Nanobody substitutions against a nitroreductase

Target, a nitroreductase from Mycobacteriaceae: MLTDTPLIRGVVRRFNKHALNPAMMHLAGRRHWYAAVMRHTGRRSGRHYATPVVADRVANGFIVPLPYGTDVDWLRNVQASGAAAVSVGGHTYDVVEPEIIDAATAGPQLSPRRRRVFQAFGIKRFVKLKMDRS

Starting nanobody: QVQLVESGGALVQPGGSLRLSCAASGFTVSSSEMRWYRQAPGKEREWVATIHRIGGSAAYEDSVKGRFTISRDDARNTVYLQMNSLKPEDTAVYYCAKNLNPDWTPNEELSWGQGTQVTVSS

Backbone model:
């Protein structure tokens, strides 16, 4: 452990030849933790891709934690196009205007329970996506 | 049924500009996801740009971003590709396409136009 909550960033993908710790094994085994799907357009292919994510509904959009930081392909695709869709609960929502925000900005918009979870896993960065209501 | 007719392709010098048009019939462009692809000799057809149905937001392949702009004119039922700062590697047949399936669906089916030739050479 290199930080207070390094588990999601350091353990799950970046150097994945080590056994996951008990907290990550518990999280990885819960289907509803990744109950949302980010639908995005590949910035090289133009194809639609679907990436499992955690997505929390907020007043006019979604907040999605970035446990692997900002340098991931789906986020690069969403930032490149400025548009995506979030599928959750059997519904698909068009979203626009991706904005990287920190935990201090995200926290007040999240339920207290969700805030505590993300804080416990050391999530520092989030992307906020607005629902397209034009 | 669905018809797409591209036009505007030409021979231009490097650094030049062109605007391609895609006249659509059999459907309304504003109600569909519309795309541009291109195919250079000996290569597979590659995606260039998309204009989404909702909000009219656009996505671009990395090598054309900042140089190309996809747009539509709902009154003329036409999609455009404005191409600026053209380079020899932009030489290709350009195709307009309509996604026949709902937006964001992984099982994409595309209807194609006949293509228009763009040649960028000194």

All structures and binding effects described here are computed predictions, not measurements.

1. Problem: Does pairing E33L in the binder's CDR1 with W104M in CDR3 improve predicted binding, or is it a liability? Solution: It's a liability. Neither this mutant nor the starting design can be placed reliably on the target, so contacts offer no explanation. The starting design remains the template, the best design so far.

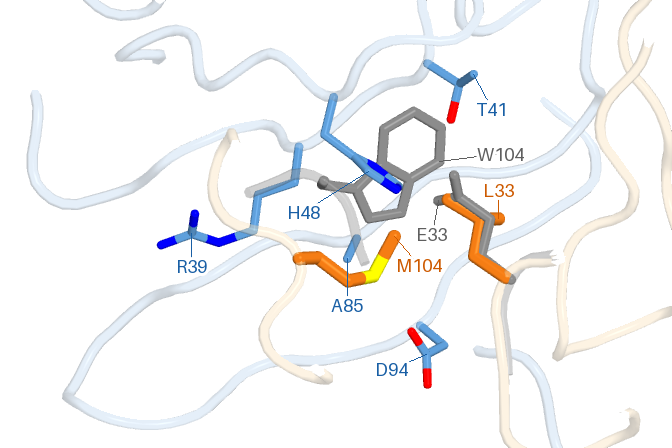
E33L and W104M, with the old binder overlaid on the new pose: old side chains gray, new ones orange, and target R39, H48 and D94 blue. Here and below, any dashes link polar atoms that lie close in one sampled model; the text goes by what most predictions agree on, which may be fewer bonds.

2. Problem: Where does the CDR2 mutant I54H land relative to the template in predicted binding? Solution: Far above it, and it becomes the template. A credible pose emerges, with H54 grazing target D94 and S134, though such light contact hardly explains so large a gain.

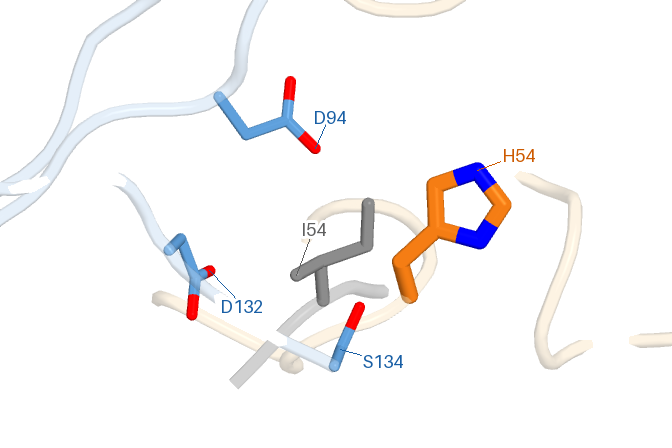
I54H with target D94, D132 and S134.

3. Problem: True or false: with T105D in CDR3, the binder is predicted to bind less well than the template. Solution: True, and the template stands. Both threonine and aspartate only brush target H48, leaving the loss unexplained.

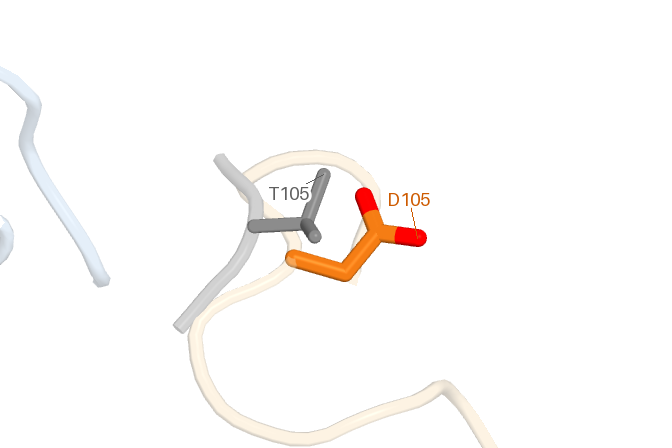
Close-up of T105D.

4. Problem: Is H52F in CDR2, together with T105D, bad news for predicted binding? Solution: No, it's good news, and both enter the template. H52 only skims target T41 and H48, whereas F52 rests against target T41, S81 and A83. D105 still just brushes target H48. Since T105D alone is unfavorable, the gain points to phenylalanine, probably through better nonpolar packing.

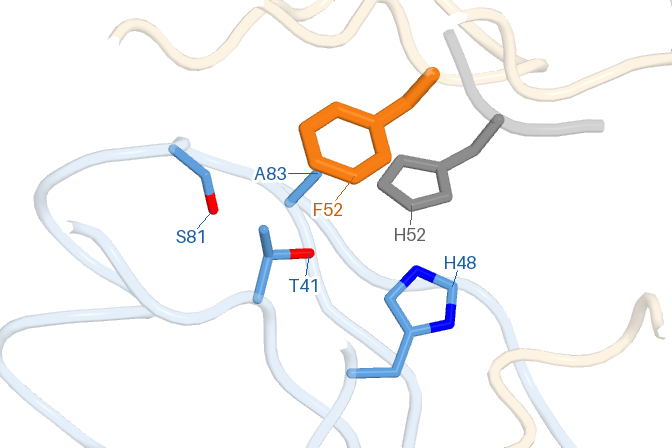
H52F with target T41, H48, S81 and A83.

5. Problem: How does E108T in CDR3 change predicted affinity? Solution: It lowers it. E108 forms a salt bridge with target R47 and a hydrogen bond to the backbone of target H48. Threonine, shorter and uncharged, scarcely reaches H48. Binder R53 also loses its salt bridge to target D94.

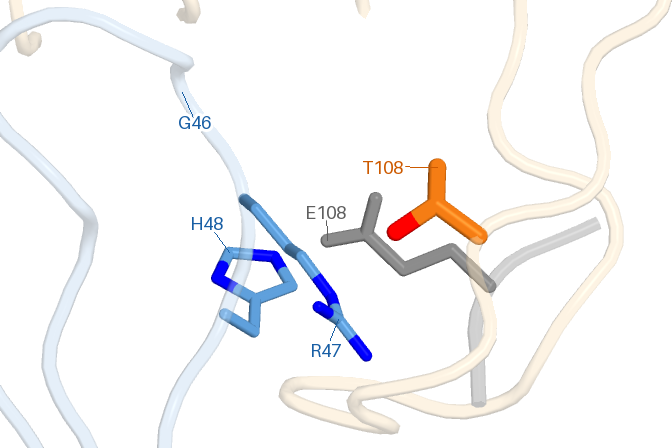
E108T with target G46, R47 and H48.

6. Problem: Does N99D in CDR3 improve modelled binding, or is it a liability? Solution: Neither; it's about neutral and is not kept. Neither residue contacts the target steadily. Binder W104 gains a backbone hydrogen bond to target H48, while binder R35 loses its bonds to target G46 and H48, and binder E108 its bond to H48.

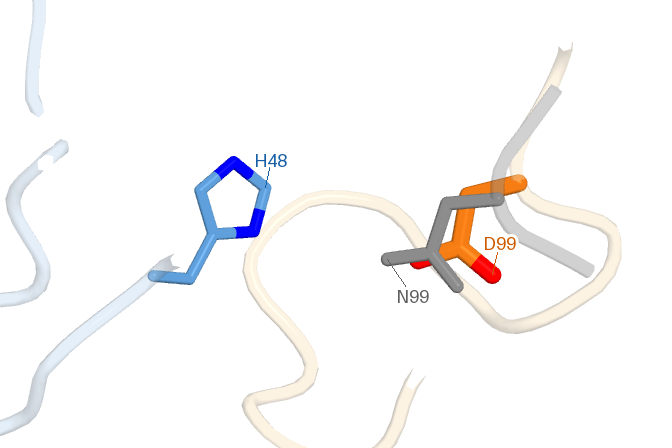
N99D with target H48.

7. Problem: Where does the CDR2 mutant A58S land in predicted binding? Solution: Roughly on par with the template, which keeps A58. Both small side chains lie at the fringe of target A80 and S81. A new hydrogen bond from binder H54 to target S134 brings no evident benefit.

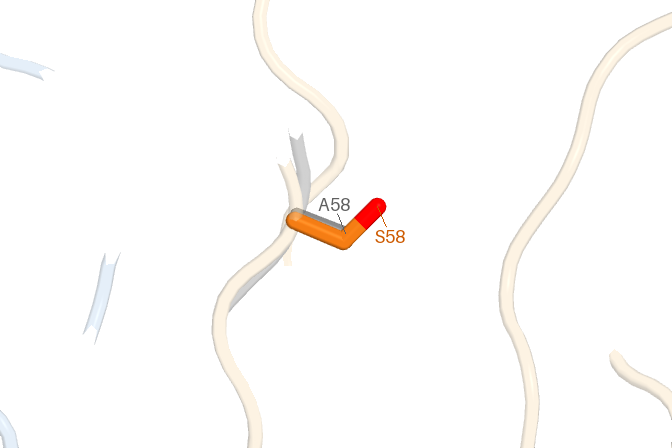
Close-up of A58S.

8. Problem: True or false: with H54Q in CDR2 and P106G in CDR3, predicted binding falls short of the template's. Solution: True. H54 leans on target S134, while Q54 meets target A83, D94, V96 and D132 and hydrogen-bonds to the A84 backbone. P106 lightly touches target R39 and R47 through A50; G106 retains only R39. Binder W104 gains a backbone bond to target R39, and binder R35 loses its bond to target H48. Glycine may loosen the loop, but neither substitution is tested alone.

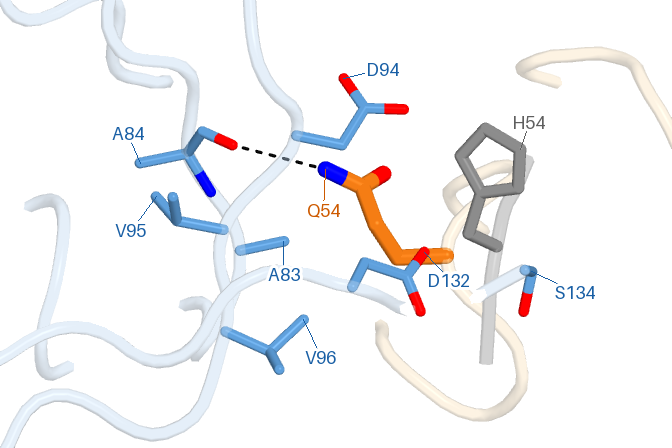
H54Q with target A83, A84, D94, V96, D132 and S134.

9. Problem: Is W104T in CDR3 bad news for predicted binding? Solution: Yes, very bad news. W104 lies against target R39, H40, H48 and A83 through A85, and hydrogen-bonds to target D94. With threonine, no reliable pose remains. A small side chain presumably cannot cover the surface that the broad indole ring spans.

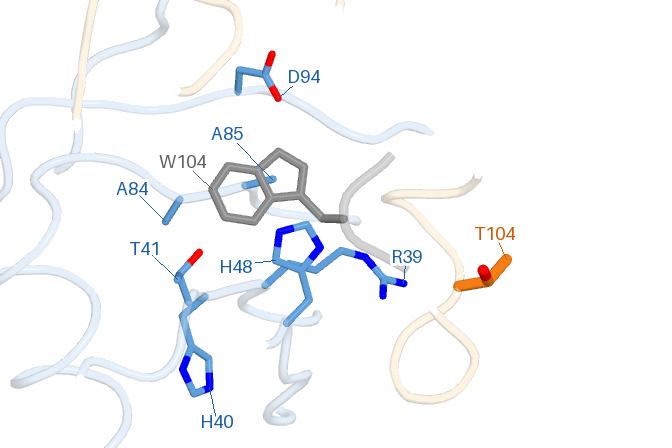
W104T overlaid on the earlier pose, with target R39, H40, H48, A84, A85 and D94.

10. Problem: How does E108A change expected affinity? Solution: It lowers it. Alanine gives up glutamate's links to target R47 and H48 and makes no lasting contact. Binder R35 loses its bond to target G46, and binder D103 approaches the like-charged target D94. A new hydrogen bond from binder K65 to the target A80 backbone apparently cannot compensate.

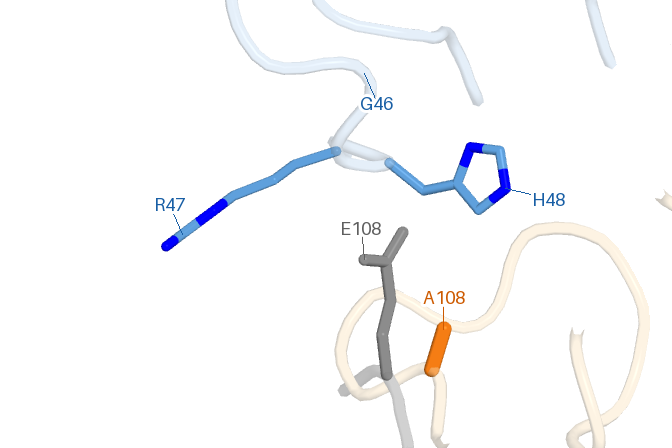
E108A with target G46, R47 and H48.

11. Problem: Does E108S improve predicted binding, or is it a liability? Solution: It's a liability. Serine merely grazes target H48, suggesting that a small polar group cannot replace glutamate's salt bridge and hydrogen bond. Binder K65 again bonds to target A80, but binder R35 loses its bond to target G46, and binder F52 its packing against target T41 and S81.

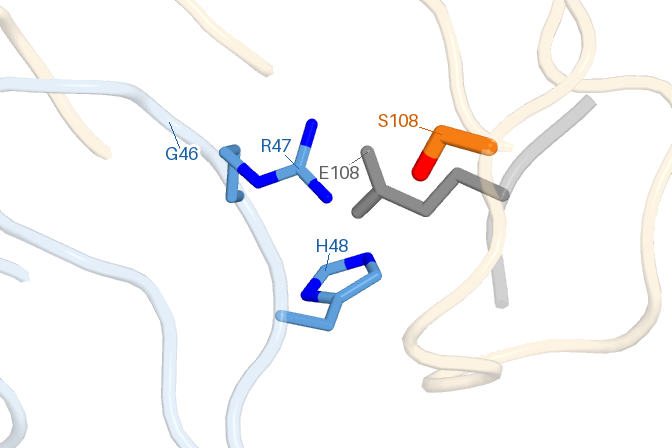
E108S with target G46, R47 and H48.

12. Problem: Where does the CDR2 mutant F52I land relative to the template in predicted binding? Solution: Far below it. Phenylalanine's fit against target T41, S81 and A83 gives way to an uncertain pose. Isoleucine is also hydrophobic, so the size and flat shape of the ring probably matter too.

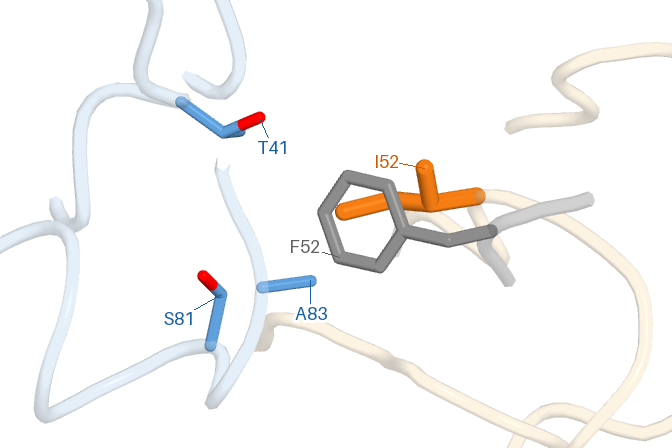
F52I with target T41, S81 and A83.

13. Problem: True or false: with P106T in CDR3, the binder is expected to bind less well than the template. Solution: False; it is predicted to bind better and becomes the template. Proline's glancing contacts turn into threonine's packing against target H48, Y49 and A50, and the backbone of binder D105 gains a hydrogen bond to H48. Threonine may let the loop settle while supplying a side chain that glycine lacks.

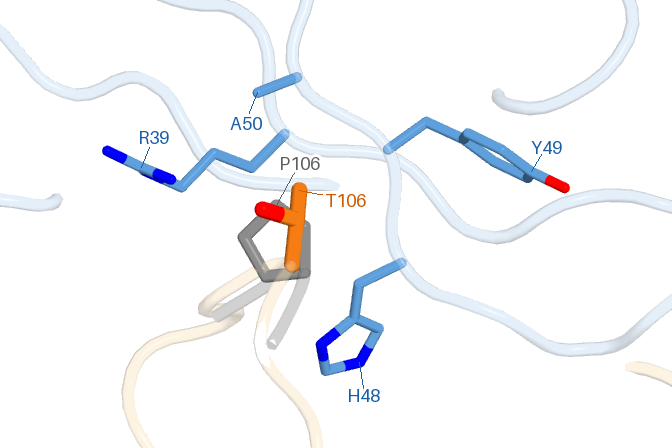
P106T with target R39, H48, Y49 and A50.

14. Problem: Is combining F52H with E108D bad news for modelled binding? Solution: Yes, the loss is large. H52 trades phenylalanine's packing for faint contact with target T41, H48 and A83. In this template, E108 lies against target R47 and H48 and hydrogen-bonds to the H48 backbone and side chain; the shorter D108 scarcely reaches R47. Binder R35 and D105 lose their hydrogen bonds too, although binder E61 now meets target R44. Either substitution, or both, could be responsible.

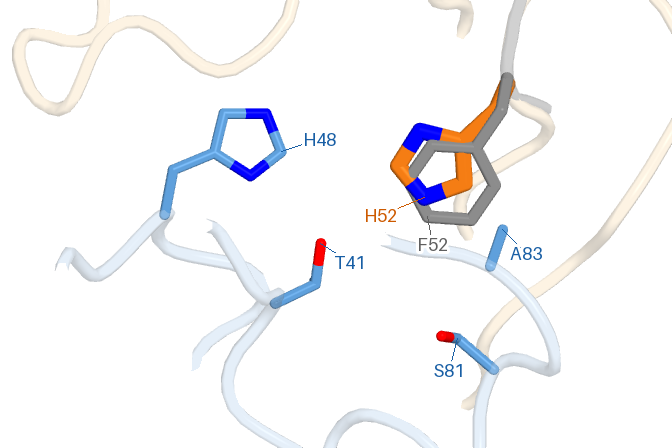
F52H with target T41, H48, S81 and A83.

15. Problem: How does R35E in CDR1 change predicted affinity? Solution: It lowers it sharply. R35 hydrogen-bonds to target H48 and the target G46 backbone. The mutant adopts a different pose, with E35 forming a salt bridge to target R116. Glutamate cannot donate hydrogen bonds as arginine does, which may unsettle the original arrangement.

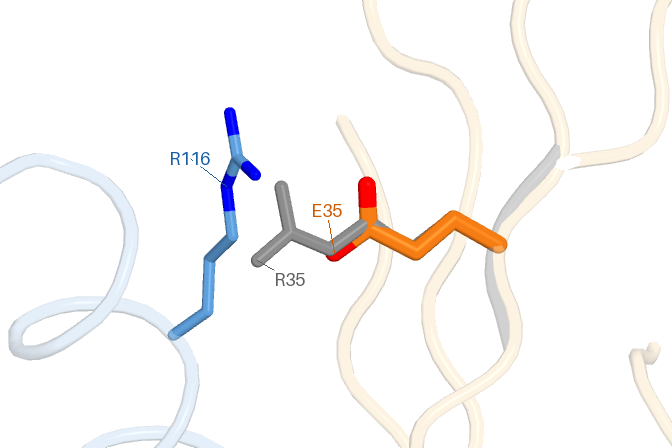
R35E with target R116, the old binder overlaid on the new pose.

16. Problem: Does D105S in CDR3 improve computed binding, or is it a liability? Solution: It's a liability. The hydrogen bond from the D105 backbone to target H48 fades to a light touch. Serine has the same backbone atoms, so the effect may be indirect, through loop shape. Threonine beats aspartate in an earlier template, so a need for negative charge does not follow.

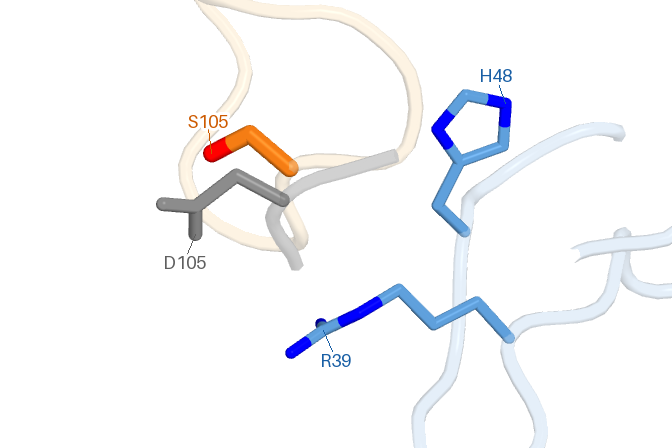
D105S with target R39 and H48.

17. Problem: Where does the CDR2 mutant G55R land relative to the template in predicted binding? Solution: Above it, and the substitution is kept. Glycine only skims target D132, while arginine extends along target V96 and E97 and forms a salt bridge with E97. Added reach and complementary charge probably explain the gain.

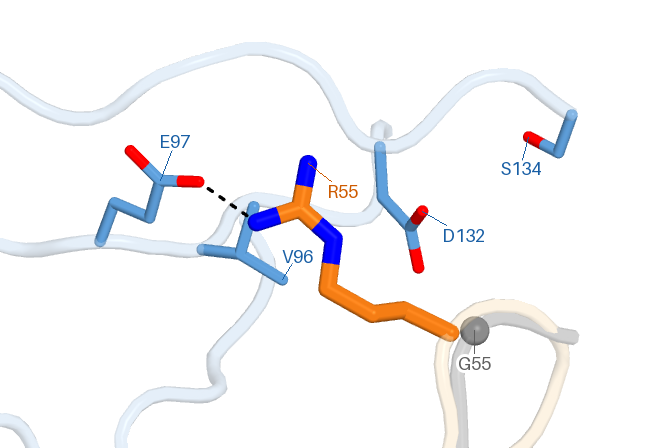
G55R with target V96, E97, D132 and S134.

18. Problem: True or false: with R53H in CDR2, predicted binding no longer matches the template's. Solution: True; it is predicted to be far weaker. Arginine's salt bridge with target D94 becomes a hydrogen bond from the shorter, mostly neutral histidine. Binder H54 gains packing against target D132, apparently too little to replace the charge pair.

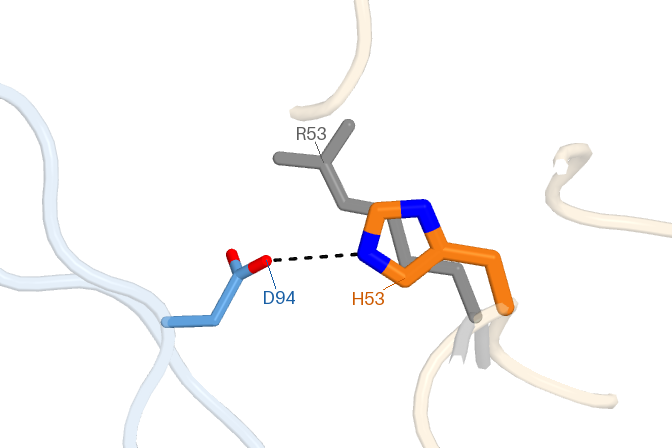
R53H with target D94.

The best design overall is mutant 17, which carries H52F, I54H, G55R, T105D and P106T. It has a confidently modelled interface and is predicted to bind far better than the starting design.

Its sequence: QVQLVESGGALVQPGGSLRLSCAASGFTVSSSEMRWYRQAPGKEREWVATIFRHRGSAAYEDSVKGRFTISRDDARNTVYLQMNSLKPEDTAVYYCAKNLNPDWDTNEELSWGQGTQVTVSS

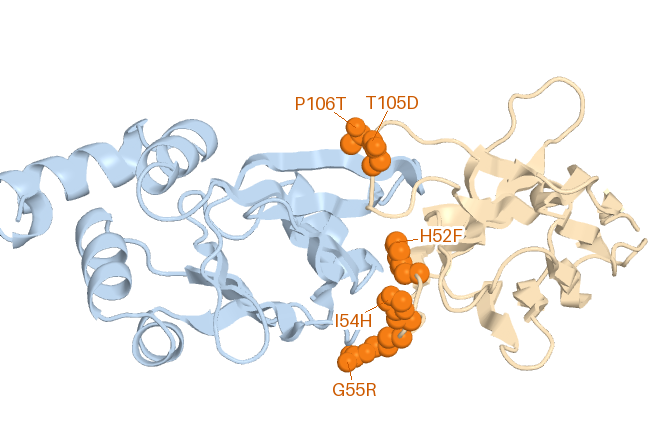
The whole final complex, with the target pale blue, the binder pale orange and side chains that differ from the start as orange spheres.

The predictions favor a binder with two aromatic anchors: F52 against target T41, S81 and A83, and W104 spanning target R39, H40, H48 and A83 through A85. They also favor long, charged side chains, with binder R53 and R55 pairing with target D94 and E97, binder R35 bonding to the target G46 backbone, and binder E108 reaching target R47 and H48.

Histidine is preferred to isoleucine at binder position 54, beside target S134, and threonine to proline at 106, against target H48 and Y49. The preference at binder position 105 is less clear. Binder E33 bonds to target H48, binder A59 meets target S81, and framework W47 covers target R43 through G46, though no mutant isolates their contributions.

The predictions argue against replacing either aromatic anchor with a smaller residue, shortening E108, reversing the charge of R35 or removing the charge of R53.